Reading a nanobody interface with Staphostatin B

The starting design is a 113-residue nanobody that sits against the strands and neighboring loops of Staphostatin B, a protein from Staphylococcus. Structures and binding effects here are all model predictions, and none is an experimental finding.

Target: MDKININVKYLESLSKAEEELLNHFKGEWISQDDSLSVNIRILFAEPSDLEDIYDIKTISTTDNELTLSQTSTQDFVVCLKKKDLQHISYEVMDIEGIGSSKPYLLEKG

Starting design: DVQLVESGGGLVQPGGSLRLSCAASESLTRFQLMAWYRQGPGEQRELVAVIYVLDDSNYADSVKGRFTISRDNAKNMVYLLMSNLRPEDTAVYYCNRGKGGPWGQGTQVTVSS

A model of the two together, with the target as the first chain:
């Protein structure tokens, strides 16, 4: 099982609805074939020694969507969409324009 | 930082094939993607191929159908199989996890008769 860690920097400016959407994405999310685990955490404190730190690029409660940009690698965006209480869609989008990953359906672990 | 070492380049005739290798110092499974870039003389570095965590891939239009990116997570290796090479493919080829982090020395591919 491949493991990806996503450590999201908290934004104090989020509305309550935006915070609820962000909190939905927290935790472990597992692909349907159990080949991938994505663990999403929220960082409330000073920068840590963790390398997998992401900034919120956009958040949309209308579209149930969160996009994240990793500070150290700036050529892609991770796009997360809420599908239901137990499922999210995970997609890596190449901002240079040659494509994106397939959207991966992940289940709450 | 991850260390990346490219190899497998060389001089090849048009229509020929080469397989490039990229050895990583860390497990590839921590990255959302791995990619090959190339930089021709006097040109900017351009994205050539990308492979994502579940082994799906995308290619620049100029190489689609001729190049294949793959990886071996057990060996921490990324590969670029290049077929039907053209003089326009002449470049230094680099692997990376996107444009972040340091670049290796690259491996030169020269396509000439």
């Amino acid at each position: 099982m491949d493991k990806i860690n996503i450590n999201v920097k908290y934004l104090e400016s989020l509305s309550k609805a935006e915070e609820e959407l962000l909190n939905h994405f927290k935790g472990e999310w597992i692909s349907q074939d159990d080949s991938l685990s994505v663990n999403i955490r929220i960082l409330f404190a000073e920068p840590s020694d963790l390398e997998d730190i992401y900034d919120i690029k956009t958040i949309s409660t209308t579209d149930n969507e969160l996009t994240l940009s990793q500070t150290s690698t700036q050529d892609f965006v991770v796009c997360l969409k809420k599908k239901d209480l137990q499922h999210i869609s995970y997609e890596v989008m190449d901002i240079e324009g040659i494509g994106s990953s397939k959207p991966y359906l992940l289940e709450k672990g | 930082d991850v260390q990346l070492v490219e190899s497998g380049g060389g001089l090849v005739q048009p229509g020929g094939s080469l397989r490039l290798s990229c050895a990583a110092s860390e497990s590839l499974t921590r990255f959302q993607l791995m990619a090959w870039y190339r930089q021709g003389p006097g040109e900017q570095r351009e994205l050539v191929a990308v492979i994502y965590v579940l082994d799906d891939s995308n290619y620049a239009d100029s190489v689609k159908g001729r190049f294949t990116i793959s990886r071996d997570n057990a060996k921490n290796m990324v590969y670029l199989l290049m077929s039907n090479l053209r003089p326009e493919d002449t470049a230094v080829y680099y692997c990376n996890r996107g444009k972040g982090g340091p670049w290796g020395q690259g491996t030169q591919v020269t396509v000439s008769s």

Numbering runs sequentially along each chain, without an antibody scheme. In the binder's CDR1, R30 forms salt bridges with target E51 and D52, while Q32 and L33 lie against target F76. CDR2 covers a largely hydrophobic surface that includes target L36, V92, I98 and Y104. In CDR3, K99 pairs with target E96. Each mutant is compared with the working design, meaning the best so far, and all mutations are in the binder.

We begin with G100N, at a CDR3 glycine that only grazes target T73. Modeling suggests that the binder retains its affinity, and the working design stays. The asparagine hydrogen-bonds to target D75 and the backbone of T73. Such bonds may earn little because they replace bonds to water.

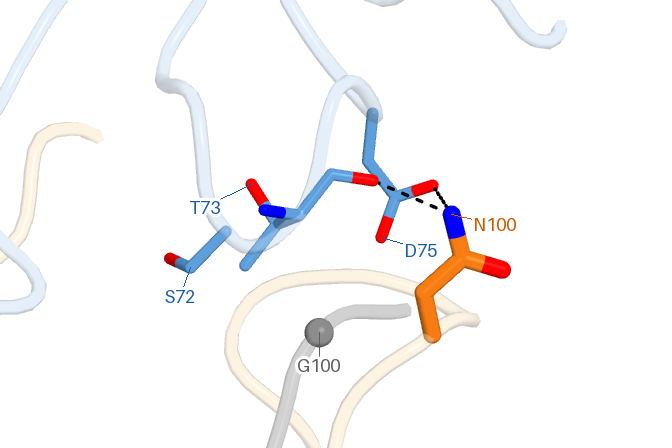
G100N beside target S72, T73 and D75, with the old side chain gray, the new one orange and target residues blue. Only one of the repeated predictions is pictured each time, with dashes for its possible hydrogen bonds; only those that persist from model to model count as bonds in the text.

The next mutant combines V53I and K99R. In CDR2, V53 rests on target I4, L36 and Y104, while K99 contacts target D75 and E96. For the binder carrying both, predicted association is on par with the working design, so neither is kept. Isoleucine trades target I4 for D2, and arginine reproduces the lysine's contacts. Both preserve the original chemistry, which probably explains the tie.

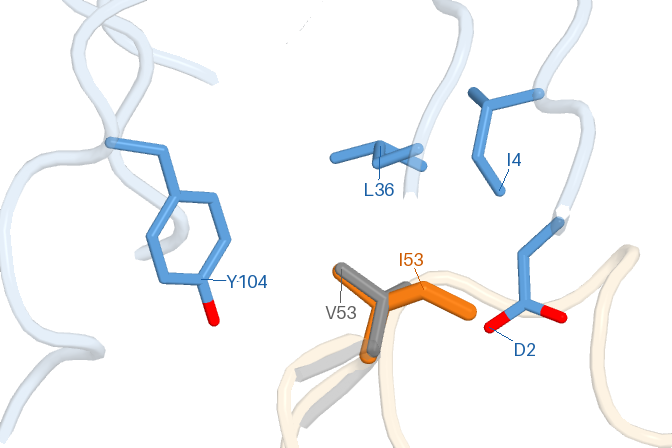
V53I with target D2, I4, L36 and Y104.

Now take Y59Q with R97K. Y59 in CDR2 brushes target I98, and R97 in CDR3 brushes target T73 and F76. In terms of predicted binding, the pair is neither a gain nor a loss, and it is set aside. Glutamine stays marginally near I98 and lysine near F76, so there seems to be little at stake in this pose.

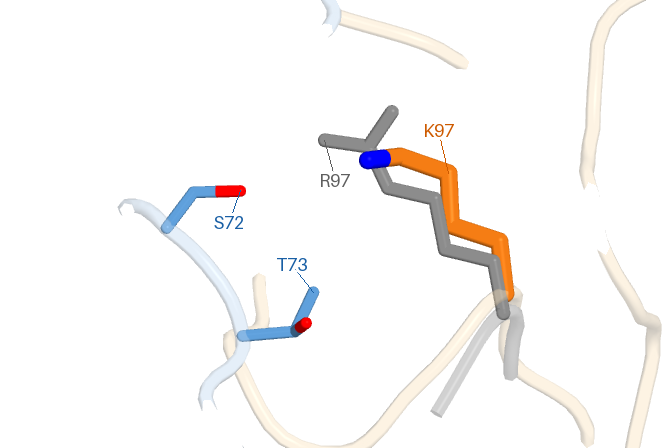
R97K near target S72 and T73.

K99F replaces the lysine that leans on target D75 and forms a salt bridge with E96. Its computed effect on the target is a probable wash, and the lysine stays. Phenylalanine loses E96 but keeps both the packing and the backbone hydrogen bond to D75, while binder T29 and V53 pick up contacts. The salt bridge appears dispensable.

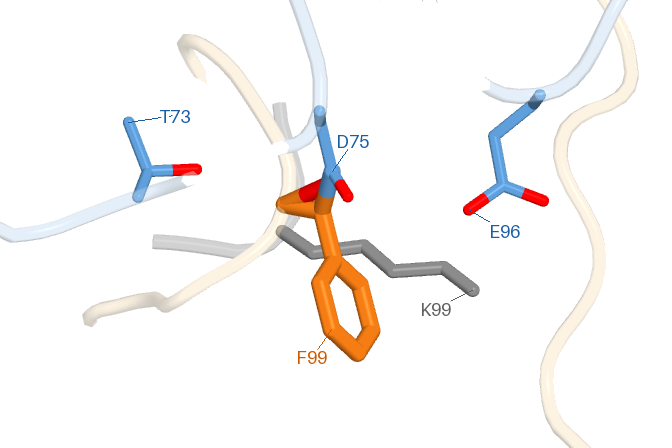
K99F among target T73, D75 and E96.

V50L lengthens a CDR2 side chain that lies against target I98. With this mutation, the binder is expected to bind less avidly, so valine remains. Leucine leaves I98 and meets target D94. Exchanging a hydrophobic partner for a carboxylate is a plausible cost.

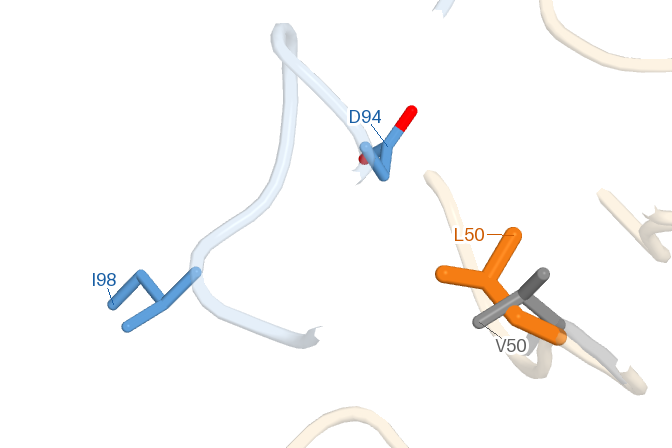
V50L with target D94 and I98.

L54Y changes a CDR2 leucine seated on target L36 and Y104. Honestly, this mutant looks like a wash in the model, and it is not adopted. Tyrosine keeps both partners and adds hydrogen bonds to target S31, D33 and S35. Binder Q32 and D56 lose some packing, however, which may offset the additions.

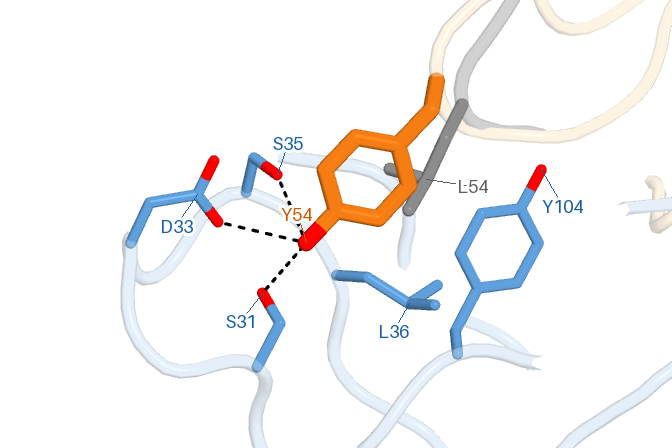
L54Y with target S31, D33, S35, L36 and Y104.

L54F puts a ring without the hydroxyl in place of that leucine on target L36 and Y104. Modeling suggests that affinity holds steady, and leucine stays. The ring also reaches target Y90 and L106, but binder V53 loses Y104. A larger residue here seems to redistribute packing without improving it.

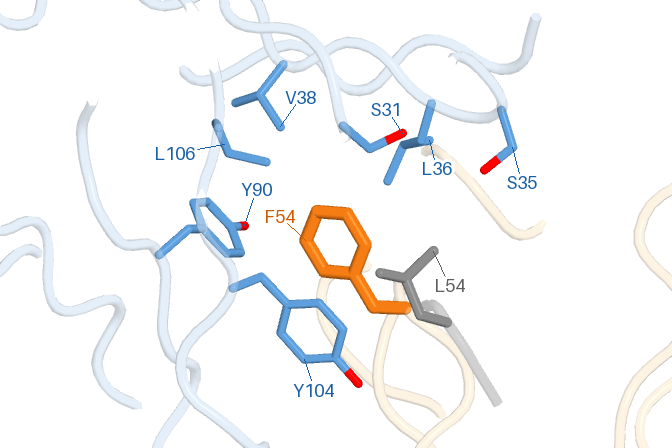
L54F among target residues including L36, Y90, Y104 and L106.

G100R returns to the glycine at the fringe of target T73. For the binder carrying it, computed association is level with the working design, which is unchanged. Arginine lies along T73 and hydrogen-bonds to target S72. This edge of the interface apparently accepts polar side chains without much rewarding them.

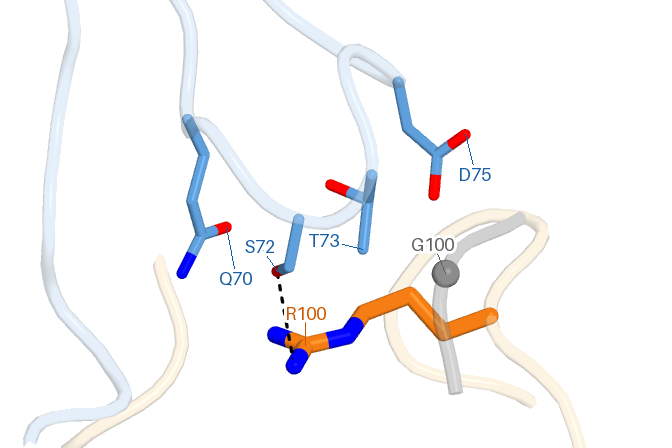
G100R near target Q70, S72, T73 and D75.

Consider Y52G together with V53I. In CDR2, Y52 covers target V92, S100 and S101, next to V53 on target I4, L36 and Y104. In terms of predicted binding, this is a large step backward, and it is discarded. The model finds no dependable arrangement for the complex. Glycine removes a broad ring and loosens the backbone, and V53I was tolerated in another pair, so suspicion falls on Y52G, although it is not tested alone.

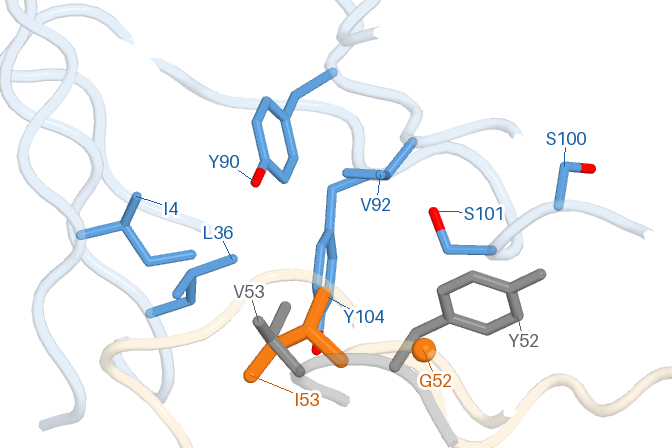
Y52G and V53I with target residues including I4, L36, V92, S100, S101 and Y104.

T29S removes a methyl group from a CDR1 residue touching target D2. The predicted effect is probably nil, and threonine is retained. Serine makes the same contact, suggesting that the methyl contributes little.

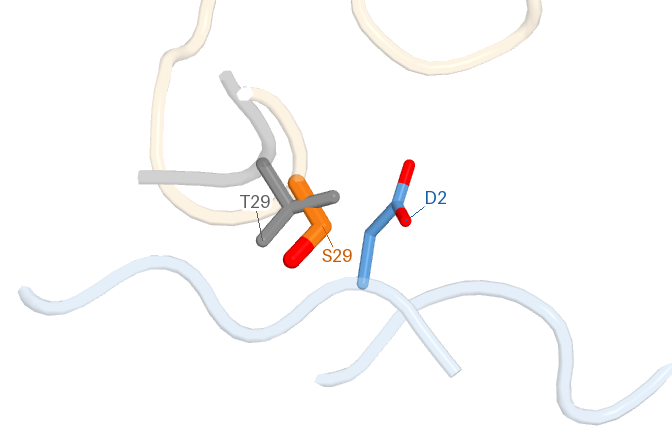
T29S beside target D2.

G101P changes a CDR3 glycine that has no stable contact with the target. With proline here, the binder may well bind more avidly according to the model, and this mutant becomes the working design. Proline makes no steady contact either. Elsewhere, binder T29 gains a backbone hydrogen bond with target K3, framework Y37 bonds to target D75, and V53 reaches target D2. Binder K99 loses E96 and its backbone bond to D75. Proline restricts the backbone and may favor a useful loop shape, though the contacts alone do not establish the cause.

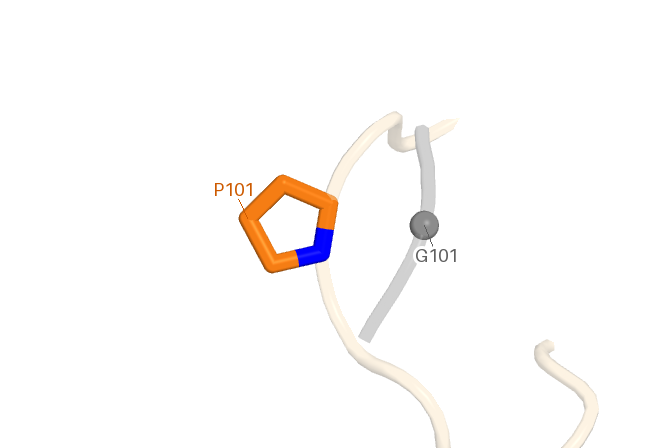
G101P, with no target residue close enough to be drawn.

On this background come V50P and L54V. V50 now touches target F76 and I98, and L54 touches target S35 and Y104. Honestly, the mutant looks like a major step backward in predicted binding, and it is dropped. No reliable pose emerges. Proline removes a backbone hydrogen-bond donor and could distort the base of CDR2, while valine shortens the reach at 54, but their effects cannot be separated.

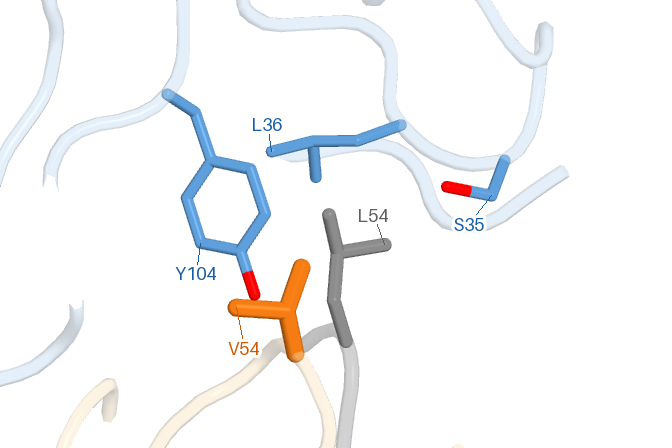
L54V with target S35, L36 and Y104.

R97G removes an arginine that now forms a salt bridge with target D52. Modeling suggests that the binder loses affinity, so arginine stays. Glycine only skims target F76. Binder K99 takes up salt bridges with target E51 and D52, but T29, V53 and L54 each lose a contact. Since lysine was tolerated earlier, a long positive side chain may help here, or glycine may simply make CDR3 too flexible.

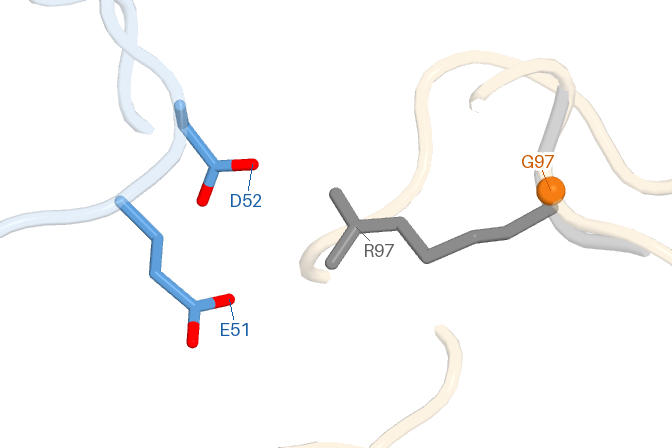
R97G near target E51 and D52.

R30H and V50Y alter the arginine paired with target E51 and D52 and the valine on target F76 and I98. For the binder carrying them, predicted association is strongly disfavored, and both are rejected. The model cannot place this mutant with confidence. Histidine is shorter than arginine and mostly uncharged, while tyrosine adds bulk where even leucine fared poorly. Either could be responsible.

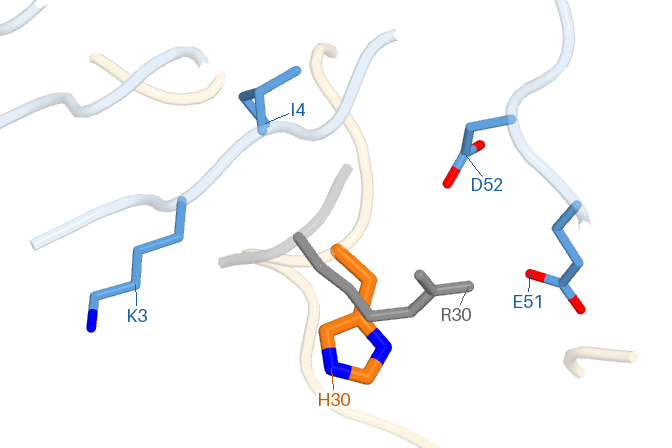
R30H laid onto the working design's pose, with target K3, I4, E51 and D52.

Next, Q32N accompanies G100N. Q32 in CDR1 rests on target I4 and hydrogen-bonds to target Y54, while G100 is loosely near target T73. In terms of predicted binding, the pair is an improvement, and both join the working design. N32 hydrogen-bonds to target Y54 and Y90 and touches V92, whereas N100 only brushes target S72 and T73. The backbones of binder V53 and L54 gain bonds to target Y104 and D2, respectively. The shorter amide may fit better between the tyrosines. G100N alone was neutral, but that was before G101P, so the credit belongs to the pair.

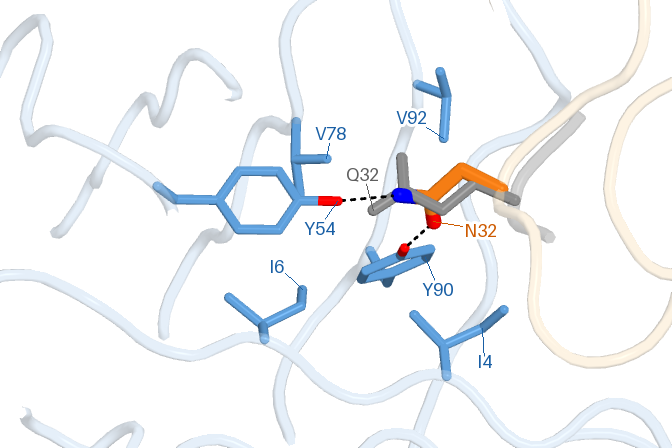
Q32N among target I4, I6, Y54, V78, Y90 and V92.

R30N with Y52S changes the arginine facing target E51 and D52 and the tyrosine over target V92, S100 and S101. The computed verdict is a probable severe impairment, and neither is carried forward. No trustworthy pose is found. Losing the charge, the ring or both could explain this, and the mutant cannot tell us which.

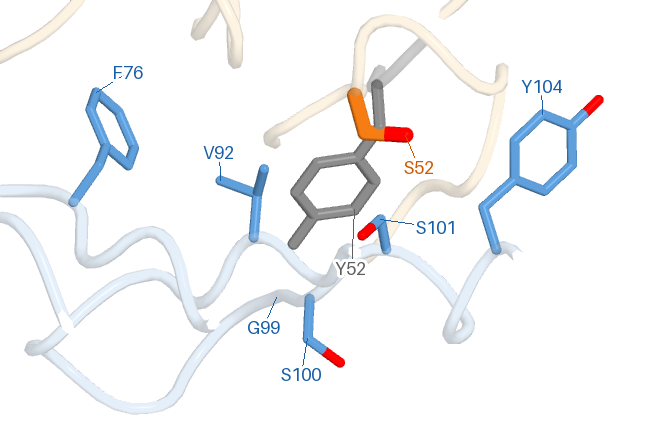
Y52S with target F76, V92, G99, S100, S101 and Y104.

L54F returns in a changed setting, where the leucine touches target S35, L36 and Y104 and bonds through its backbone to target D2. With phenylalanine, the binder is predicted to bind less avidly, so leucine remains. The ring contacts target S31, L36 and Y104, but the bond to D2 disappears, as do backbone bonds from binder T29 and V53. Bulk that was tolerated earlier seems to disturb this more closely bonded arrangement.

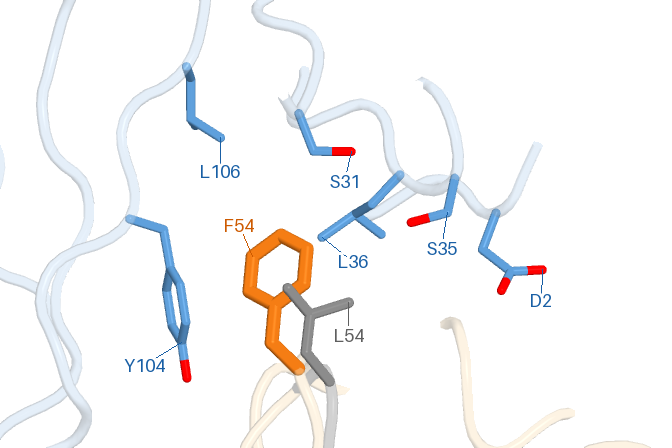
L54F among target D2, S31, S35, L36, Y104 and L106.

L33N puts a polar amide in place of the CDR1 leucine on target F76. Honestly, this mutant looks like an improvement in predicted binding, and it is kept. Asparagine still lies against F76, binder A35 now joins it, and V53 reaches target Y90. With no new hydrogen bond to explain the gain, one possibility is that the surrounding residues settle closer.

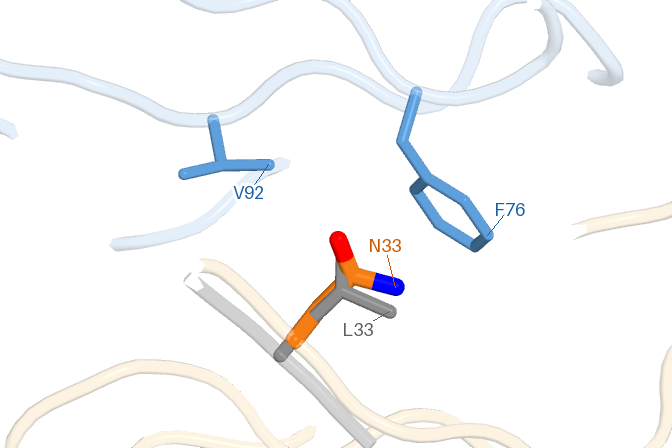
L33N with target F76 and V92.

The best design overall carries Q32N, L33N, G100N and G101P. It is predicted to bind far better than the start, with a confidently modeled interface in which binder K99 again contacts target D75 and E96.

Final design: DVQLVESGGGLVQPGGSLRLSCAASESLTRFNNMAWYRQGPGEQRELVAVIYVLDDSNYADSVKGRFTISRDNAKNMVYLLMSNLRPEDTAVYYCNRGKNPPWGQGTQVTVSS

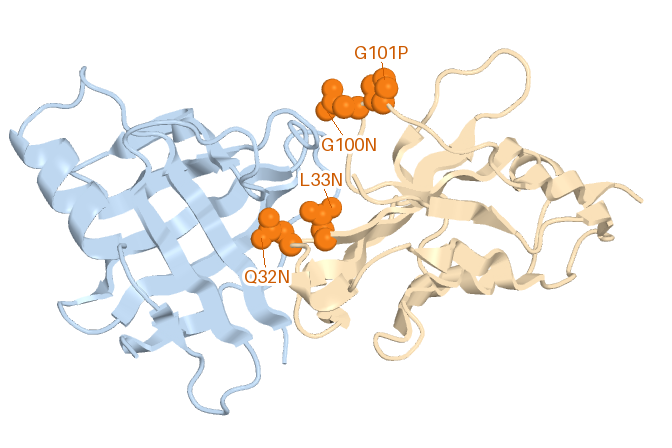
The final complex, with the target pale blue, the binder pale orange and side chains that differ from the start as orange spheres.

The predictions favor a binder that covers the target's hydrophobic surface with closely fitting side chains. In CDR2, that means valine at 50 against target F76 and I98, tyrosine at 52 over target V92, and aliphatic residues at 53 and 54 on target L36 and Y104. Binder D56 and N58 add hydrogen bonds to the target backbone at K102 and S100. In CDR1, the favored design has arginine at 30 facing target E51 and D52, and short amides at 32, between target Y54 and Y90, and at 33, on target F76. The case for R30, N32 and Y52 rests on paired mutations and is less certain.

In CDR3, the predictions favor proline at 101 and a long positive residue at 97, while 99 and 100 appear permissive. They argue against enlarging 50, placing glycine at 97, or putting phenylalanine at 54 once the nearby backbone bonds have formed. Every mutant that replaces R30 or Y52 fares much worse in the model, so both are best left in place.